The starting design is a 119-residue nanobody modelled against a type II toxin-antitoxin system HicA family toxin from Nostocales, where it sits across a helix and the loop that follows it. Every structure described here, and every gain or loss of binding, is a computational estimate rather than a measurement. Residues are numbered sequentially along each chain, not by an antibody scheme.

The target sequence is: MGKLRVLSAREVCRILEENGFVQVRQRGSHIMMQMQTEDSTITVPIPNYEELRIGTLRSIIRQSGLPRVLFEVT

The starting nanobody is: QVQLQESGGGLVQAGGSLRLSCAASGYTDSIRQTGWYRQAPGKEREFVAAINRFGGTAYADSVKGRFTISRDNAKNTVYLQMNSLKPEDTAVYYCAALTTIGELDYDYWGQGTQVTVSS

Modelled complex:
């Protein structure tokens, strides 16, 4: 597995946006990113930090269902 | 700057349909996402639907299957087709544009258009 990038909330949201997610407004400090498929809805809360801790980023990737490679250094 | 103008609101009987339009002008190439929000008297503003520049869409659970968001890039206009309308859909509907993904609030808002659904 490649090394995960150090990413901000905004950078993660751009990756998600490019891969079918839409930002939905929520109250509080979390950015809610949502993707709808034919039979399901995937919602991923993104804490609005300038640098996401690696555990948080791993959780976001897992919840999103997106390929890890989109978030790796290259 | 971006300017947004809503149109298409009005009075309709339950079960009816309306199509809202959001025409954008100014630096429209900066828009990454356009959304519809609504606010009923005495309630908080709530998300209805959004479309991003990559074609991704999202809907509130309360409108799924009844509302459809779409975009006409040639006209710089986003539409909200509202079918099977219910009295609880009564609200002022606002168009909003987001130019920076990851911001908590949308940058630009329209003036709102009233939708009233009678029983």
């Amino acid at each position: 597995m490649g090394k995960l990038r150090v990413l901000s909330a905004r950078e993660v949201c751009r990756i998600l946006e490019e891969n079918g997610f839409v930002q939905v407004r929520q109250r509080g400090s979390h950015i809610m990113m949502q993707m709808q498929t034919e039979d399901s809805t995937i919602t991923v809360p993104i804490p609005n930090y300038e640098e996401l801790r690696i555990g948080t980023l791993r959780s976001i990737i897992r919840q999103s269902g997106l390929p890890r490679v989109l978030f790796e250094v290259t | 700057q971006v300017q947004l103008q809503e149109s298409g609101g009005g009075l309709v009987q339950a079960g009816g349909s309306l199509r809202l339009s959001c025409a954008a002008s100014g630096y429209t190439d900066s828009i990454r996402q356009t959304g519809w929000y609504r606010q009923a008297p005495g309630k908080e503003r709530e998300f209805v639907a959004a479309i991003n520049r990559f074609g991704g869409t999202a809907y509130a659970d309360s409108v799924k299957g009844r509302f459809t968001i779409s975009r006409d890039n040639a006209k710089n206009t986003v539409y909200l087709q509202m079918n099977s309308l219910k009295p609880e859909d009564t609200a002022v509907y606002y168009c909003a544009a987001l130019t920076t993904i990851g911001e908590l609030d949308y940058d630009y808002w329209g003036q709102g258009t009233q939708v009233t659904v009678s029983s």

On the target's loop, Q23 forms hydrogen bonds with binder Q33 in CDR1 and with the backbone of G102 and E103 in CDR3, while binder L98 lies against it. Its neighbours V22 and V24 meet binder A58 and F47, respectively. Along the target's helix, binder I101 covers C13, R14 and E17, and binder F54 rests on E17 and E18. Binder N52 hydrogen-bonds to the backbone of target E17 and F21. Salt bridges join binder R32 to target E17 and binder E103 to target R10. This design is the first parent, and a variant replaces the parent only if it is predicted to bind better.

When R32Y/E103S is applied, contact with the target is expected to weaken sharply. The variant has no reliable bound structure, so its contacts are unknown. Neither tyrosine nor serine is charged, and losing the salt bridges to target E17 and R10 together is a possible cause.

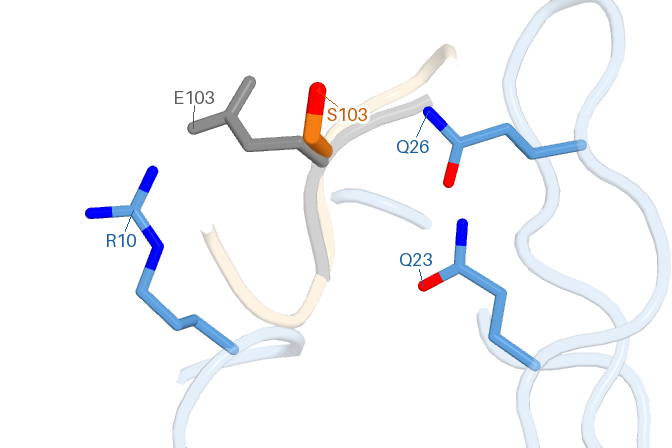
E103S is shown with target R10, Q23 and Q26, with the old side chain in gray, the new one in orange and the target's residues in blue. These views use one predicted model apiece and draw its polar contacts as dashes; a bond that most other predictions lack is treated as absent in the text.

The Q33M/T57E/Y59L variant is predicted to bind far less tightly than the parent, and its placement is uncertain. Methionine cannot reproduce the hydrogen bond from binder Q33 to the backbone of target Q23. Leucine also replaces an aromatic residue lying against target Q36, and glutamate adds charge at a marginal contact, so the blame cannot be assigned.

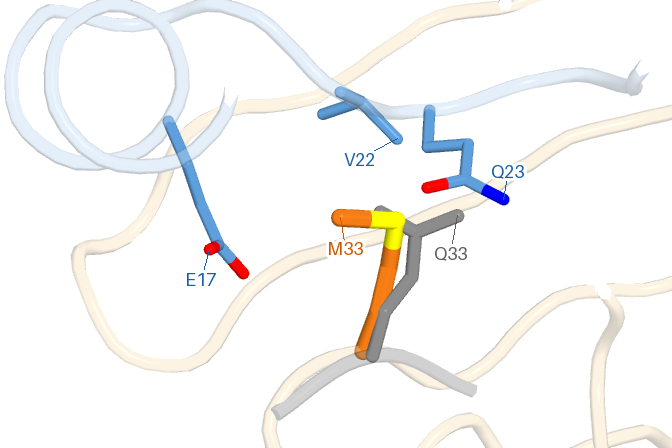
Q33M is shown beside target E17, V22 and Q23.

Per the model, Q33E/F54N/L104P probably lowers affinity a great deal. No dependable complex emerges, but glutamate, unlike glutamine, normally cannot donate a hydrogen bond to the backbone of target Q23, and asparagine lacks the ring that covers target E17 and E18. Binder L104 only grazes the target in this parent, though proline could distort CDR3.

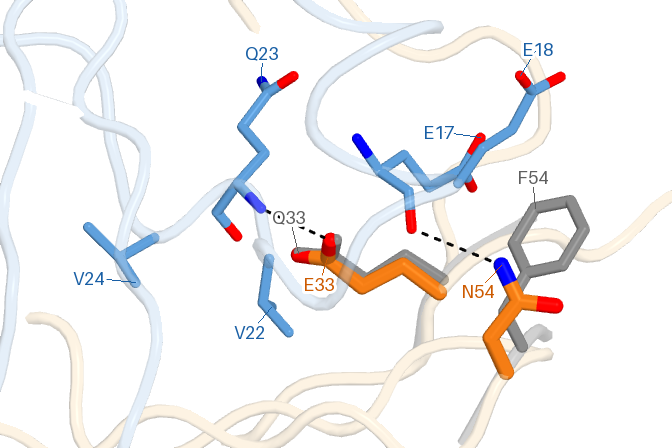
Q33E/F54N is shown with target E17, E18, V22, Q23 and V24.

The computed affinity conferred by R32K/L98H trails that of the parent. Lysine keeps the charge of binder R32 but may pair differently with target E17, while histidine puts a polar ring where leucine lies against target Q23. Without a trustworthy pose, either explanation remains open.

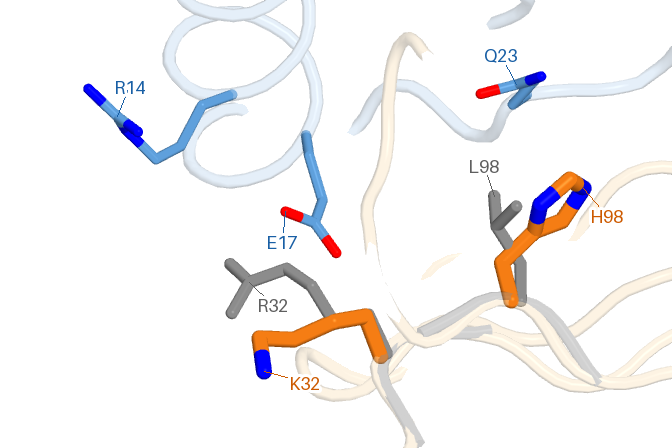
R32K/L98H is shown near target R14, E17 and Q23.

What A50M/G102L is expected to do to binding, relative to the parent, is reduce it. Binder G102 bonds to target Q23 through its backbone, and a leucine there may hinder that close approach. Methionine likewise adds bulk where binder A50 just reaches target V22. Crowding is only an inference, since the variant cannot be placed with confidence.

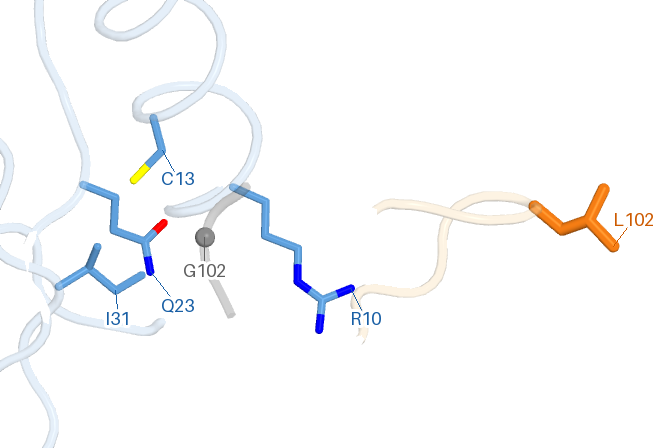
G102L is laid onto the parent's pose, with target R10, C13, Q23 and I31.

Bearing R32E/Q33Y, the binder is predicted to bind much less strongly, and no clear binding mode is found. Glutamate would turn the salt bridge with target E17 into a meeting of like charges. Tyrosine may also be too large for the place that binder Q33 occupies against target V22 and Q23.

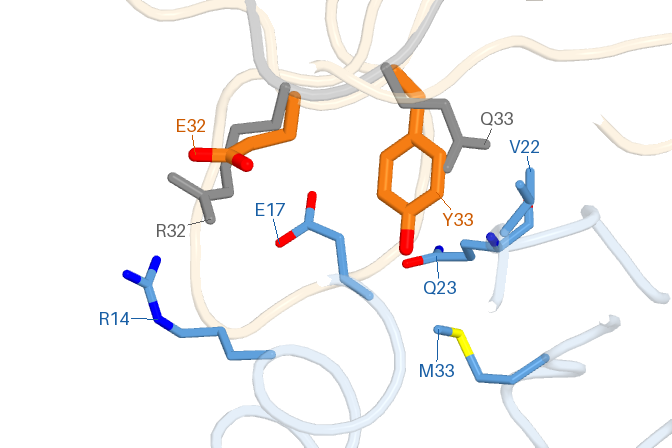
R32E/Q33Y is laid onto the parent's pose, with target R14, E17, V22, Q23 and M33.

When R32K/Q33N/T57Q is applied, modelled contact with the target strengthens. Binder K32 now only brushes target E17, and binder R53 takes over the salt bridge, which may help by sparing position 32 a close approach to the like-charged target R14. The shorter N33 keeps the hydrogen bond to the backbone of target Q23 with less packing, and Q57 stays peripheral. Elsewhere, binder K64 gains a hydrogen bond to target Q36 and binder L104 settles against target I31, while binder N52 lets go of target E17. No single mutation can be credited, and all three pass into the new parent.

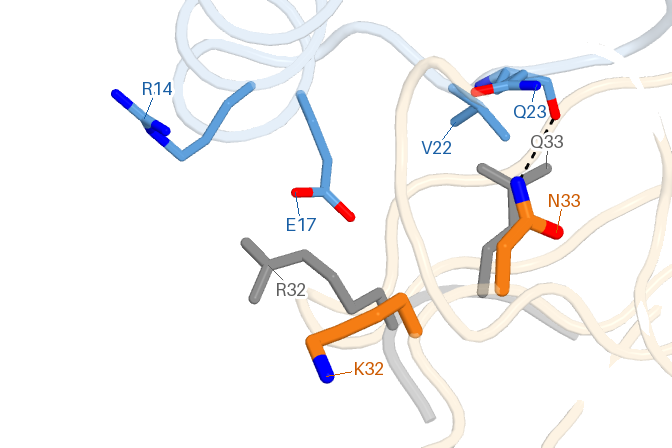
R32K/Q33N is shown with target R14, E17, V22 and Q23.

The K32R/R53W variant is expected to bind less tightly than this parent. The restored R32 regains its salt bridge with target E17, but W53 finds no stable contact. Binder T100 and I101 gain packing against target R10 and Q23, respectively, while the recently gained contacts with target Q36 and I31 disappear. The result suggests that E17 is better served from binder position 53 than from 32.

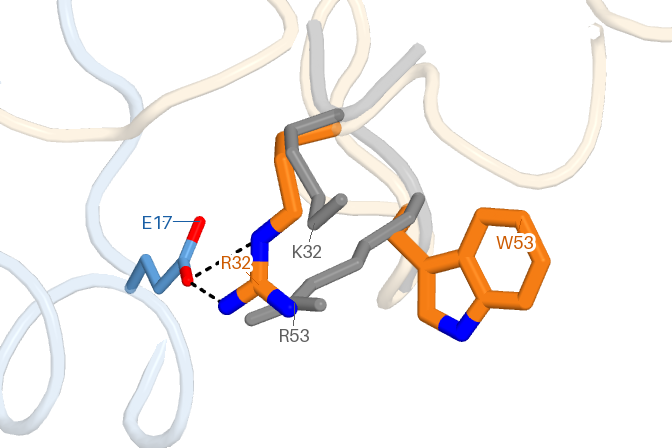
K32R/R53W is shown beside target E17.

Per the model, I101L/G102S/E103G probably causes a large drop in affinity. In the parent, this CDR3 stretch covers target C13 and E17, pairs with R10 and offers its backbone to Q23. Altering the branching at 101 and shifting the glycine along the loop may disturb that shape, although the new contacts cannot be established.

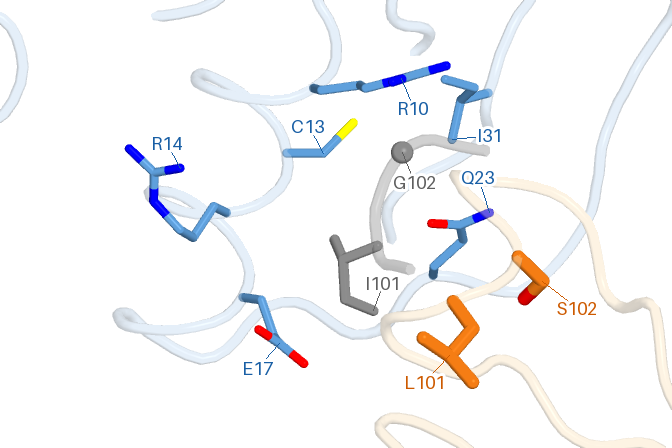
I101L/G102S is laid onto the parent's pose, with target R10, C13, R14, E17, Q23 and I31.

The predicted affinity of N52L/Q57T/L104P falls far below that of the parent, and its bound geometry is unresolved. Leucine lacks the amide with which binder N52 bonds to the backbone of target F21. Proline removes a side chain that now rests against target Q26, I31 and N48. Both seem likelier causes than the reversion at peripheral position 57.

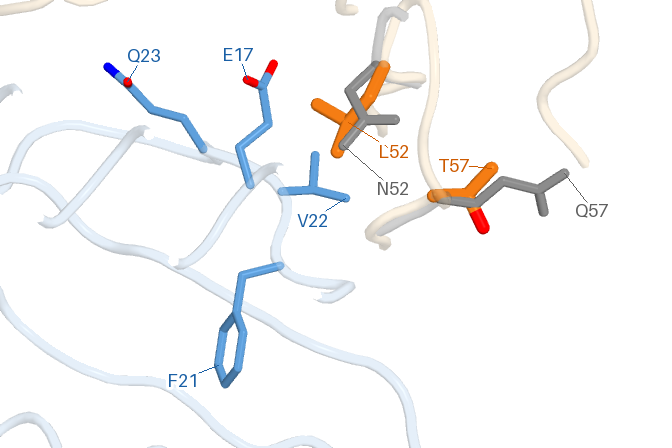
N52L/Q57T is laid onto the parent's pose, with target E17, F21, V22 and Q23.

What N52L/F54N/L104P does to modelled binding is reduce it greatly. It repeats two of the preceding mutations and also removes the aromatic cover over target E17 and E18. No convincing pose results. Every variant containing L104P fares poorly, which is consistent with CDR3 resisting proline there, but the mutation never appears alone.

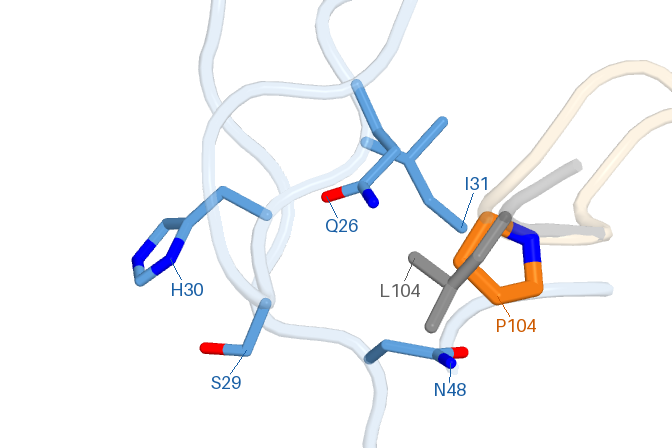
L104P is shown with target Q26, S29, H30, I31 and N48.

Bearing N52F/Y59L/I101T, the binder is expected to hold the target far more weakly. Phenylalanine, like leucine, cannot supply the side-chain hydrogen bond to the backbone of target F21, and threonine offers target C13 less hydrophobic surface than isoleucine. Binder Y59 makes little contact in this parent. These readings rest on the parent's structure, as the variant's is uncertain.

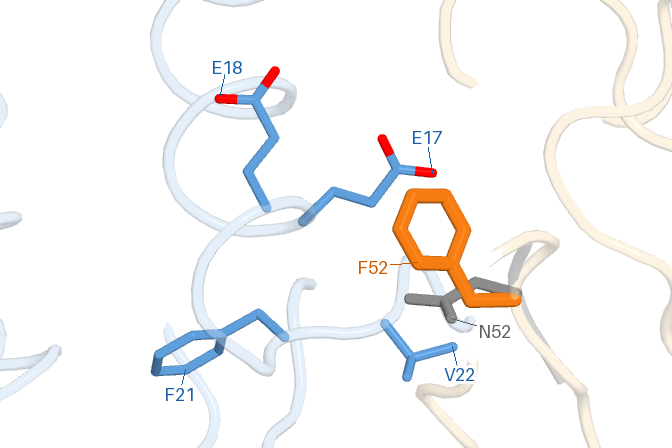
N52F is laid onto the parent's pose, with target E17, E18, F21 and V22.

When L98F/G102S/L104M is applied, predicted contact with the target weakens markedly, leaving no well-defined complex. Binder positions 98 and 102 both adjoin target Q23, and enlarging them may crowd it. Methionine is still hydrophobic but could fit target I31 differently from leucine. Each variant that replaces binder G102 loses ground, though always alongside other mutations.

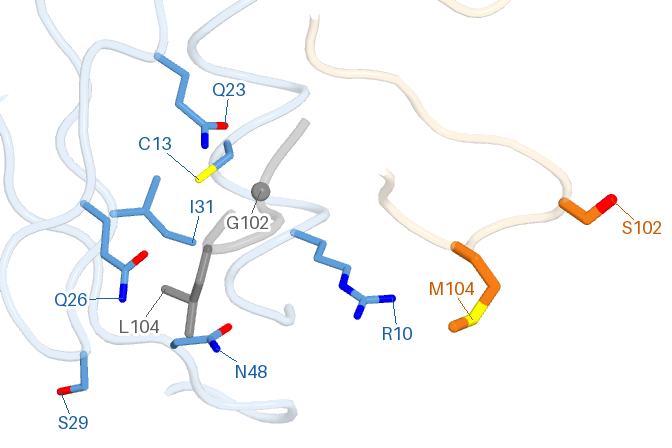
G102S/L104M is laid onto the parent's pose, with target R10, C13, Q23, Q26, S29, I31 and N48.

The G56S/E103Q variant is predicted to bind far more tightly than the parent. Binder Q103 gives up the salt bridge with target R10 but keeps its backbone hydrogen bond to target Q23. Binder T100 now lies against R10, binder L104 extends its packing to target S29, and S56 only skims target G20 and V22. The salt bridge thus appears dispensable, and the earlier losses with serine or glycine at 103 may reflect their small size or the accompanying mutations. The added packing may explain the gain, but neither mutation is isolated. Both are carried forward in the new parent.

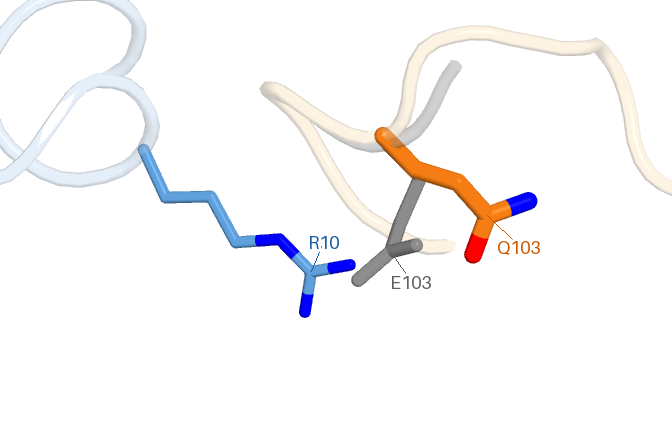
E103Q is shown beside target R10.

Per the model, N33Q/R53Q/L98F probably lowers affinity steeply. Binder Q33 still bonds to the backbone of target Q23, and F98 lies against that residue as leucine does. Binder Q53 trades the salt bridge with target E17 for a hydrogen bond and packing, and binder Y106 loses its hydrogen bond to the Q23 backbone. These changes may contribute, but they do not clearly explain so large a decline.

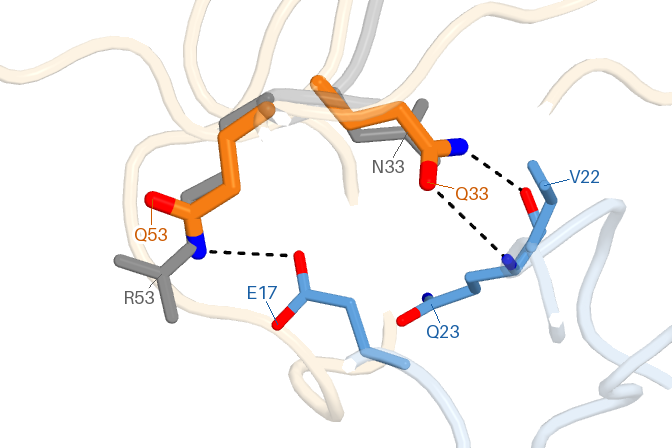
N33Q/R53Q is shown with target E17, V22 and Q23.

The computed affinity conferred by N33Q/F54N trails the parent's by a wide margin. Binder Q33 keeps its hydrogen bond and adds packing against target V22 and Q23, but N54 scarcely reaches target E17 and leaves E18. Nearby, binder R53 loses its salt bridge, and the hydrogen bond from binder N52 shifts from the backbone of target F21 to E17. The F54 ring may therefore help hold CDR2 in place, although N33Q, shared with the preceding variant, could also be responsible.

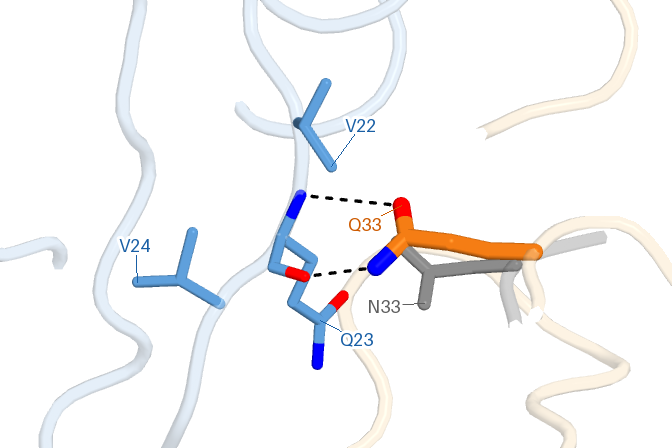
N33Q is shown beside target V22, Q23 and V24.

The best design overall carries R32K/Q33N/G56S/T57Q/E103Q. It is predicted to bind far better than the starting design, and its interface is modelled with confidence.

Its sequence is: QVQLQESGGGLVQAGGSLRLSCAASGYTDSIKNTGWYRQAPGKEREFVAAINRFGSQAYADSVKGRFTISRDNAKNTVYLQMNSLKPEDTAVYYCAALTTIGQLDYDYWGQGTQVTVSS

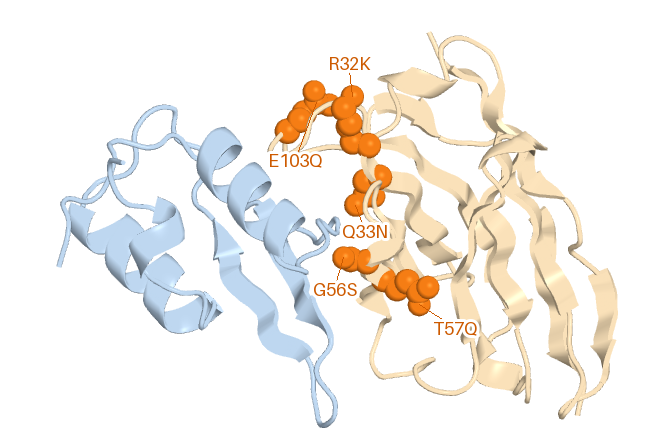
The whole final complex is shown with the target in pale blue, the binder in pale orange and the side chains that differ from the start as orange spheres.

The predictions favor a binder that meets the target's loop with hydrogen bonds, particularly around Q23. Binder N33 and Y106 bond to that residue's backbone, binder G102 and Q103 engage it through their own backbones, and binder N52 bonds to the backbone of target F21. The preferred residues are short amides at 33 and 52, leucine at 98, glycine at 102 and glutamine at 103, the last in company with serine at 56. Farther along the loop, binder A58 and F47 cover target V22 and V24, binder Y37 and Y106 lie against target R25, and binder D105 and E44 pair with target R25 and R27, respectively. No variant tests these supporting positions.

Against the helix, the predictions favor arginine at binder position 53 to pair with target E17, with lysine at 32, an aromatic ring at 54 over target E17 and E18, and isoleucine at 101 over target C13. Leucine at 104 adds hydrophobic packing around target I31, whereas a salt bridge to target R10 appears unnecessary. They weigh against acidic residues at 32 or 33, large nonpolar or aromatic replacements for the amides at 33 and 52, rings at 98, a side chain at 102, proline at 104, and loss of the charge at 53 or the ring at 54. Because every variant combines mutations, each of these preferences is an inference from the combinations tried.